# Side-chain requirements for a nanobody against a Bacillota PIN domain-containing protein

The site on this PIN domain-containing protein from Bacillota poses a mixed chemical problem. Its largely helical surface sets aromatic and aliphatic side chains among many carboxylates, so a binder must cover nonpolar surface while leaving the acidic groups solvated or paired with polar partners.

Target sequence: MEYISSDTNVWIDFSVIGRTELPFRLPYTYIMNSDAIDDELLSPVGLCSELLRCGLVSVDLTIEEFDLAEEFGPRYPQLSIYDRIALAIAKVRKIVLLTGDGALRKAAKCESTLRRRQLQRLP

Starting nanobody (VHH) sequence: QVQLQESGGGLVQAGGSLRLSCAASGRTSGIYVMGWFRQAPGKEREFVATIKALSSKTYYTDSVKGRFTISRDNAKNTVYLQMNSLKPDDTAVYYCAARLVGSSEPTTLESFAYWGQGTQVTVSS

Structure prediction before any mutation:
């Protein structure tokens, strides 16, 4: 089973077109941090419950993910805290990040490239 | 291992204000939720207010909404409880509590692993 970290706007977008079930027809498991679910999937009413019923998995942060999300603040000040959390989960768990946000996609690309180059340069 | 130290308790007249502080020390990386619980004589410890570290989202028990404000230092490791319009029913020992790893239950007493020694708040009529 392949896991995907997702930002909030993806699910709001599918809700707007009335097709929240479509991503769940694919052979992936979508995960979001419990705070992002609780704080951002408030509207429309019932969206959170529908996504969980369809198979969205709520996860808690590890300490490593928490610390990395804090480091992303000064590094990517344009990202919301929930975007930084989704990015941290994707990076630590080495899974794909699902987003329609260009700034978040750019940050994800930078984190993959930067990490690999730093490992190559270590003494 | 996290150590929590409360301060700011004391005696105040009804209608008055107090500000509680809780400083965390030791292994403080990844403190996910901090907050306050209280225990009046002869009663069980009850939730008062908590704050999530990353989102700054706050939670309050109904009896303190509009009167108490929880906040966290942006440098982290310290939370405050501003208590206004105090009532005799607010008399209790106030305990700081912390959780290092995330949980979906930011108000449940059982999810908090670290506790301070408590600070007494007494509200006289």
């Amino acid at each position: 089973m392949e896991y995907i970290s997702s930002d909030t706007n993806v699910w709001i977008d599918f809700s707007v077109i009335g097709r929240t079930e479509l991503p769940f027809r694919l052979p992936y498991t979508y995960i979001m941090n419990s705070d992002a679910i609780d704080d951002e999937l408030l509207s429309p009413v019932g969206l959170c419950s529908e996504l969980l019923r369809c198979g969205l998995v709520s996860v808690d942060l590890t300490i490593e993910e928490f610390d990395l999300a804090e480091e992303f603040g000064p590094r990517y000040p344009q990202l919301s805290i929930y975007d930084r959390i989704a990015l941290a989960i994707a990076k630590v768990r080495k899974i794909v990040l699902l987003t329609g946000d260009g700034a978040l996609r750019k940050a994800a690309k930078c984190e993959s490239t930067l990490r690999r180059r730093q490992l190559q340069r270590l003494p | 291992q996290v150590q929590l130290q409360e301060s700011g308790g004391g005696l105040v007249q009804a209608g008055g204000s107090l500000r509680l502080s809780c400083a965390a020390s030791g292994r403080t990386s990844g403190i996910y939720v901090m907050g306050w619980f209280r225990q009046a004589p002869g009663k069980e410890r009850e939730f008062v207010a908590t704050i999530k570290a990353l989102s700054s989202k706050t939670y309050y028990t109904d009896s303190v909404k509009g009167r108490f404000t929880i906040s966290r230092d942006n440098a982290k490791n310290t939370v405050y409880l501003q208590m206004n319009s105090l009532k005799p029913d607010d008399t209790a020992v106030y305990y700081c509590a912390a959780r290092l790893v995330g949980s979906s239950e930011p108000t449940t007493l059982e999810s908090f692993a670290y506790w301070g020694q408590g600070t007494q708040v007494t509200v006289s009529s």

Numbering is sequential along each chain and follows no antibody scheme. The structures and binding effects described here, however plausible, are computed rather than measured.

In the starting complex, binder Leu54 in CDR2 rests against target Phe66, Glu70, Ile81 and Ile85. Binder Ala53, Ser55 and Val101 meet target Phe66, Tyr82 and Ile63, respectively. Binder Lys52, Lys57 and Lys76 form salt bridges with target Asp35, Asp39 and Glu70, while Ser29 and Tyr32 in CDR1 supply hydrogen bonds.

## The CDR3 edge

Trial 1 makes the replacement Ser103→Pro. By the model's reckoning, this variant is as good a binder as the running best, here the starting design. Both serine and proline only graze target Asp60, suggesting that the hydroxyl is dispensable and that the loop accepts a more constrained backbone. Serine is retained.

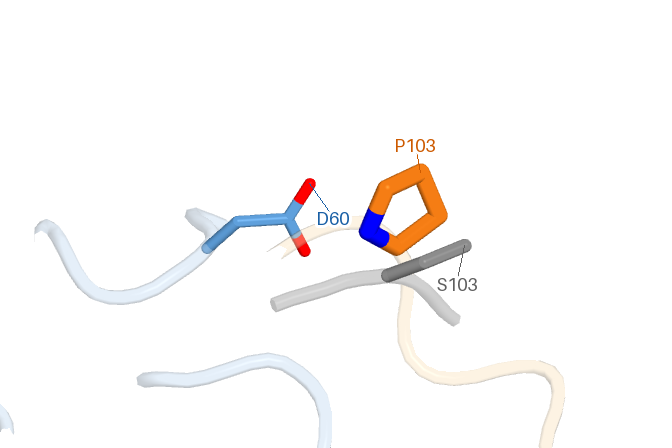
Ser103→Pro beside target Asp60, with the old side chain in gray, the new one in orange and the target in blue. The close-ups each come from a single predicted structure, whose polar contacts are dashed; the discussion ignores those that don't recur across predictions.

In trial 2, the Ser103→Thr variant is expected to bind on par with the running best. Threonine keeps the hydroxyl and adds a methyl group, but contact with target Asp60 remains marginal. The replacement is not adopted.

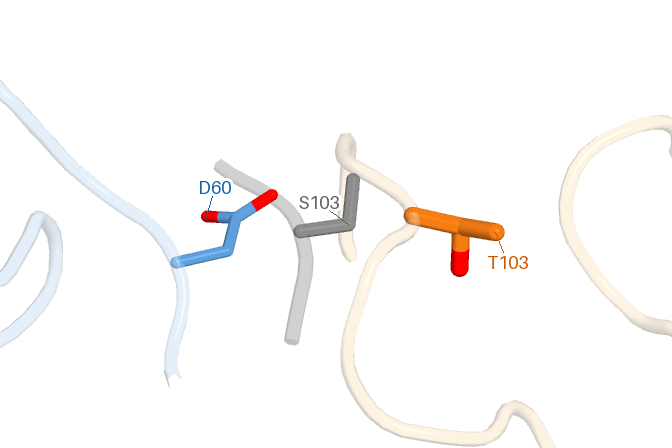
Ser103→Thr beside target Asp60.

For Leu100→Ile, in trial 3, the model expects binding to hold. Leucine has no persistent contact with the target, whereas isoleucine settles against target Ile63. The pairing is chemically reasonable, but an added contact need not yield a net gain, and leucine stays.

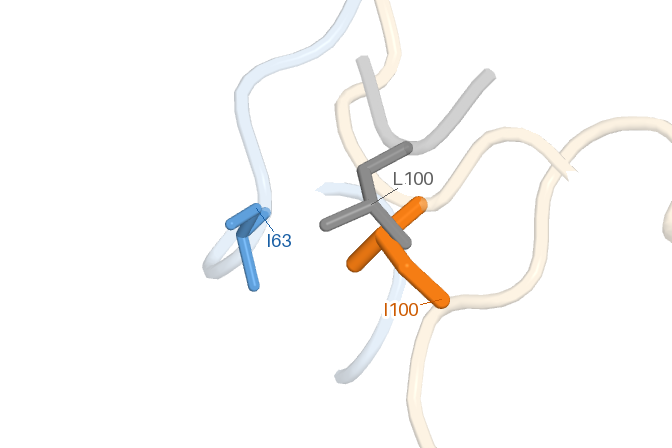
Leu100→Ile with target Ile63.

Trial 4 introduces Ser104→Ala, which the model rates as equal to the running best. Serine brushes target Ser34, Asp38 and Asp60, while alanine makes no lasting contact. Elsewhere, the backbone of binder Ser103 gains a hydrogen bond to target Asp60, and binder Lys57 loses its packing against target Asp39. These changes may offset one another, and the replacement is not kept.

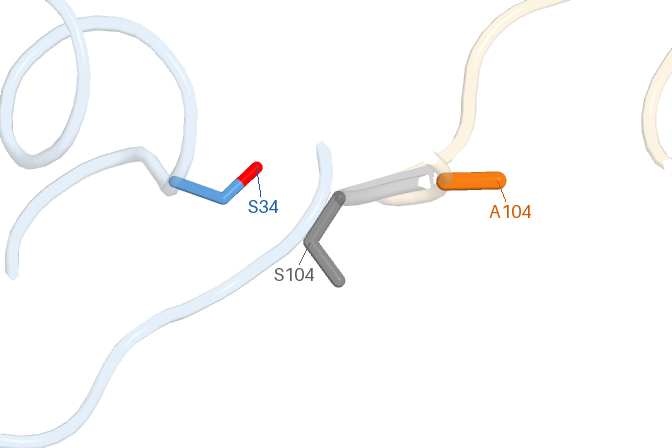
Ser104→Ala with target Ser34.

## CDR1 and CDR2 around target Phe66

In trial 5, the Tyr32→Asn variant is predicted to bind about as well as the running best. Tyrosine hydrogen-bonds to target Asn33 and Asp35 and lies against Asp35 and Phe66. The shorter asparagine scarcely reaches the latter pair, and binder Lys57 again loses its packing against target Asp39. The contacts do not explain why these losses cost so little. Tyrosine is retained.

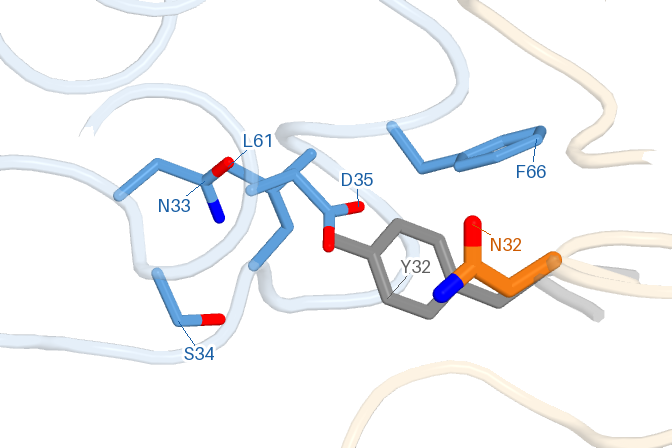
Tyr32→Asn with nearby target residues, including Asn33, Asp35 and Phe66.

For Ser29→Phe + Leu54→Phe, in trial 6, the model expects binding to fall sharply. The variant cannot be placed reliably on the target, so its contacts are unknown. Phenylalanine at binder position 29 lacks the hydroxyl that can bond to target Asp67, and a rigid ring at position 54 may fit poorly among target Phe66, Glu70, Ile81 and Ile85. Either replacement could be responsible, and both are discarded.

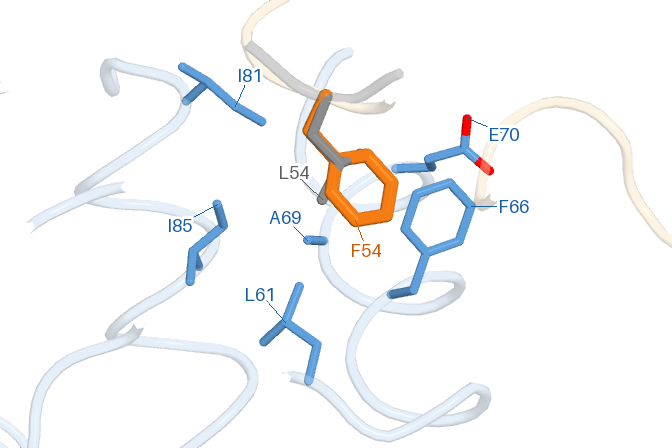
Leu54→Phe, laid onto the earlier design's pose, among target Phe66, Glu70, Ile81 and Ile85.

Trial 7 makes Leu54→Tyr alone. By the model's reckoning, the variant is a weaker binder than the running best. No dependable binding geometry emerges. A plausible inference is that the largely nonpolar patch occupied by leucine accommodates a longer, hydroxyl-tipped ring poorly. Leucine stays.

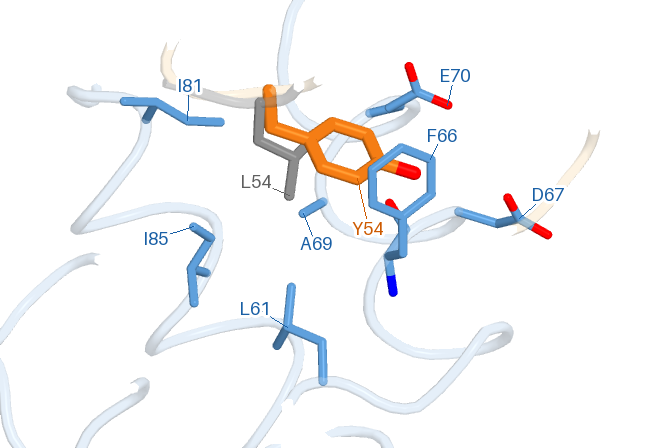
Leu54→Tyr, laid onto the earlier design's pose, near target Phe66, Glu70, Ile81 and Ile85.

## The CDR1 and CDR3 periphery

In trial 8, the Gly30→Ser + Ser103→Arg variant is expected to bind more weakly than the running best. Binder Gly30 originally skims target Phe66 and Asp67, and binder Ser103 skims target Asp60, but the variant's placement is uncertain. Although arginine might seem suited to an acidic neighbour, its effect cannot be separated from that of losing a flexible glycine. Neither replacement is kept.

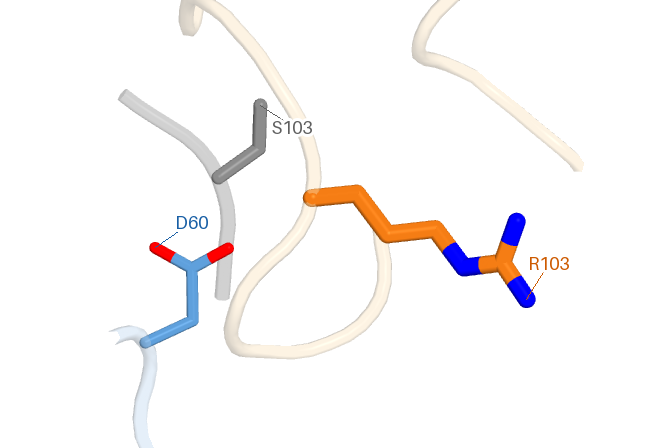
Ser103→Arg, laid onto the earlier design's pose, beside target Asp60.

For Gly102→Leu, in trial 9, the model expects binding to fall. This CDR3 glycine lightly touches the target loop at Asp60 and Leu61, and the leucine variant has no well-defined bound arrangement. There may be little room for a side chain, or the loop may need backbone angles that favor glycine. The running best is unchanged.

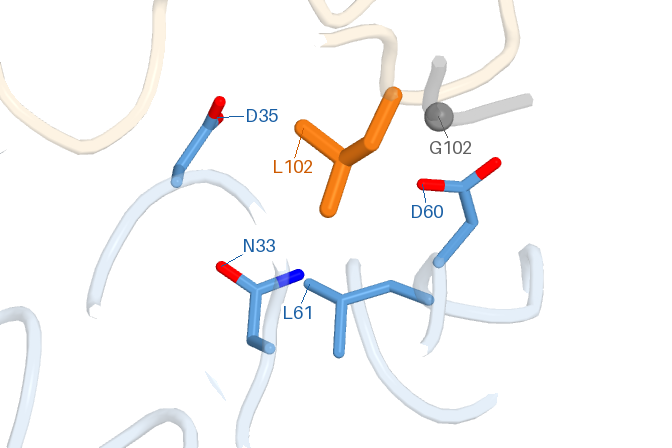
Gly102→Leu with target Asn33, Asp35, Asp60 and Leu61.

Trial 10 introduces Pro106→Val, which the model rates a stronger binder than the running best. Neither residue at this CDR3 position makes sustained contact with the target, and binder Tyr32 loses its packing against target Phe66, so the contacts do not account for the gain. Removing proline's backbone constraint may let the loop settle more favorably. This variant becomes the running best.

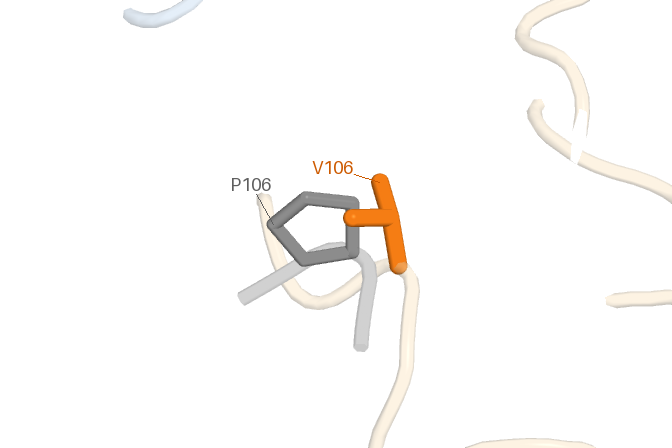
Pro106→Val, with no target residue close enough to be drawn.

In trial 11, the Gly102→Glu variant is predicted to show weaker binding than the running best. Glutamate keeps a glancing contact with target Leu61 but loses glycine's contact with target Asp60. Charge repulsion may contribute, but uncharged leucine also fares worse here, so a need for glycine's size or flexibility better fits both trials. Glycine is retained.

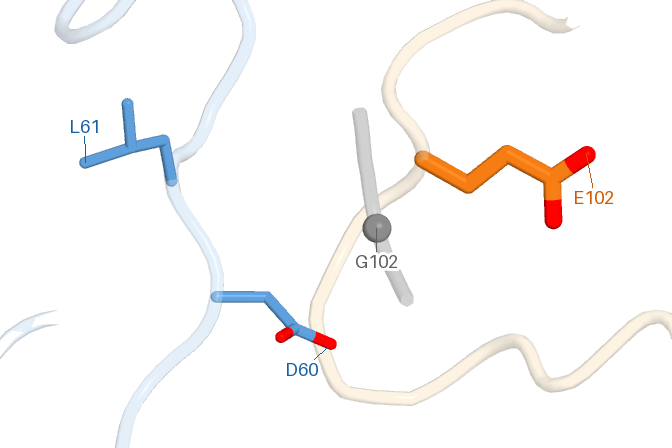
Gly102→Glu beside target Asp60 and Leu61.

## CDR2 and the helix bearing target Ile81 and Tyr82

For Leu54→Ile, in trial 12, the model expects binding to fall steeply. Leucine's fit against target Phe66, Glu70, Ile81 and Ile85 gives way to a complex that cannot be modelled with confidence. Isoleucine has the same size and similar hydrophobicity but branches nearer the backbone. Together with the tyrosine result, this suggests that the position depends on side-chain shape. The replacement is discarded.

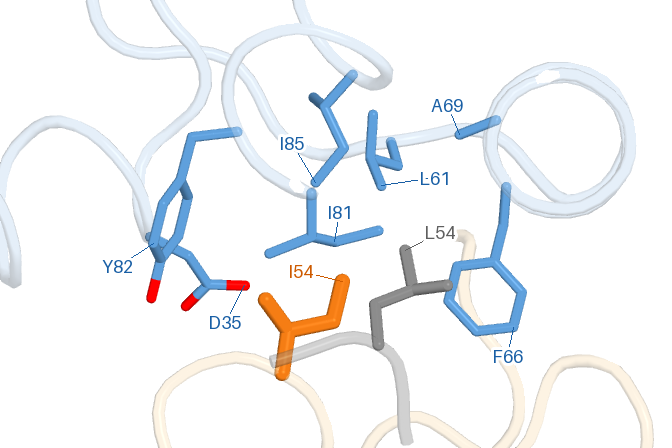
Leu54→Ile among target residues including Phe66, Ile81, Tyr82 and Ile85.

Trial 13 makes Ser55→Thr. By the model's reckoning, the variant binds more strongly than the running best. Both residues lie against target Tyr82. Threonine's extra methyl group may improve that fit or steady the loop while preserving the hydroxyl. Binder Thr55 is carried forward with Val106.

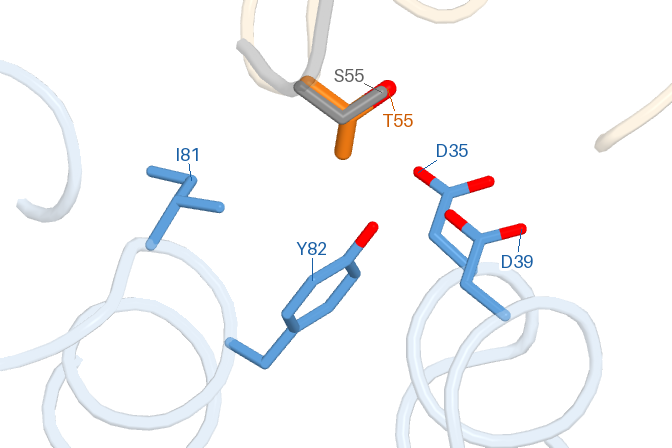
Ser55→Thr with target Asp35, Asp39, Ile81 and Tyr82.

In trial 14, the Thr55→Asn + Ser103→Glu variant is expected to bind far more weakly than the running best. Its position on the target is unresolved. Asparagine would offer target Tyr82 a polar amide in place of threonine's methyl and hydroxyl, and glutamate would bring negative charge to where serine grazes target Asp60. The trial does not distinguish these possible causes, and both replacements are dropped.

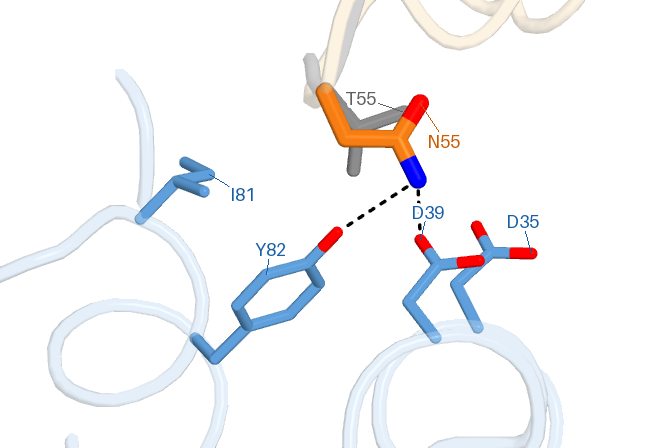
Thr55→Asn with target Asp35, Asp39, Ile81 and Tyr82.

## CDR1 on either side of binder Tyr32

For Ile31→Leu + Val33→Ala, in trial 15, the model expects binding to rise. Binder position 31 only brushes target Phe66 before and after, and position 33 has no stable target contact in either form. Direct contacts therefore offer no explanation, although altered packing within the nanobody may position CDR1 better. Both replacements are kept, and neither can be credited alone.

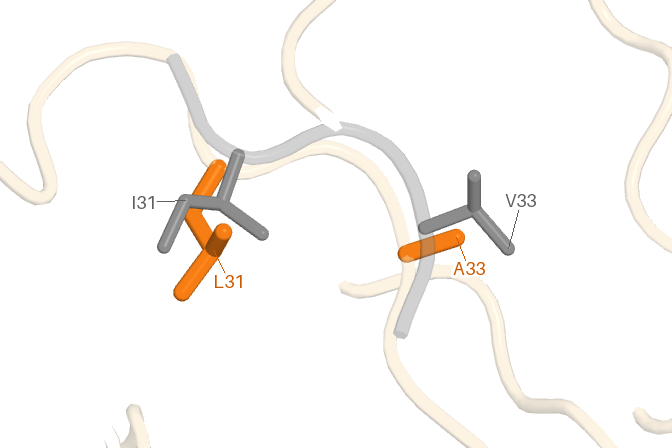
Ile31→Leu + Val33→Ala, with no target residue near enough to be drawn.

## The whole interface

The overall best design carries Ile31→Leu + Val33→Ala + Ser55→Thr + Pro106→Val. It is predicted to bind far better than the starting design, and its interface is modelled with confidence.

Final nanobody sequence: QVQLQESGGGLVQAGGSLRLSCAASGRTSGLYAMGWFRQAPGKEREFVATIKALTSKTYYTDSVKGRFTISRDNAKNTVYLQMNSLKPDDTAVYYCAARLVGSSEVTTLESFAYWGQGTQVTVSS

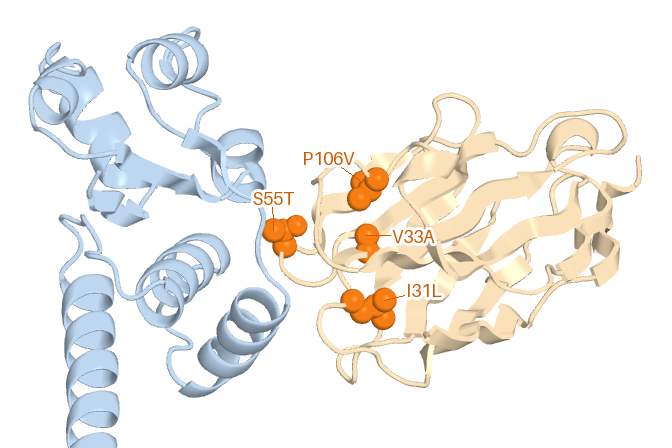
The final complex, with the target in pale blue, the binder in pale orange and side chains that differ from the start as orange spheres.

The predictions favor a closely fitted nonpolar centre with polar partners around it. Binder Leu54 lies against target Phe66, Ala69, Glu70, Ile81 and Ile85, binder Val101 against target Leu61, Ile63 and Phe66, and binder Thr55 against target Tyr82. Binder Lys52 and Lys57 supply positive charge to target Asp35 and Asp39, while binder Ser29 and the Gly30 backbone hydrogen-bond to target Asp67. Binder Tyr32 bonds to target Asp35 and again meets Phe66, although asparagine is tolerated there in the starting design.

Among the side chains tried, the predictions favor leucine at binder position 54, threonine at 55 and glycine at 102. Away from close contact, they favor valine at 106 and the pairing of Leu31 with Ala33, while modest replacements at 100, 103 and 104 make little difference. They argue against isoleucine or tyrosine at 54 and leucine or glutamate at 102. Phenylalanine at 29 or 54, serine at 30, asparagine at 55 and either charge at 103 also warrant caution, although each appears only within an unfavorable pair.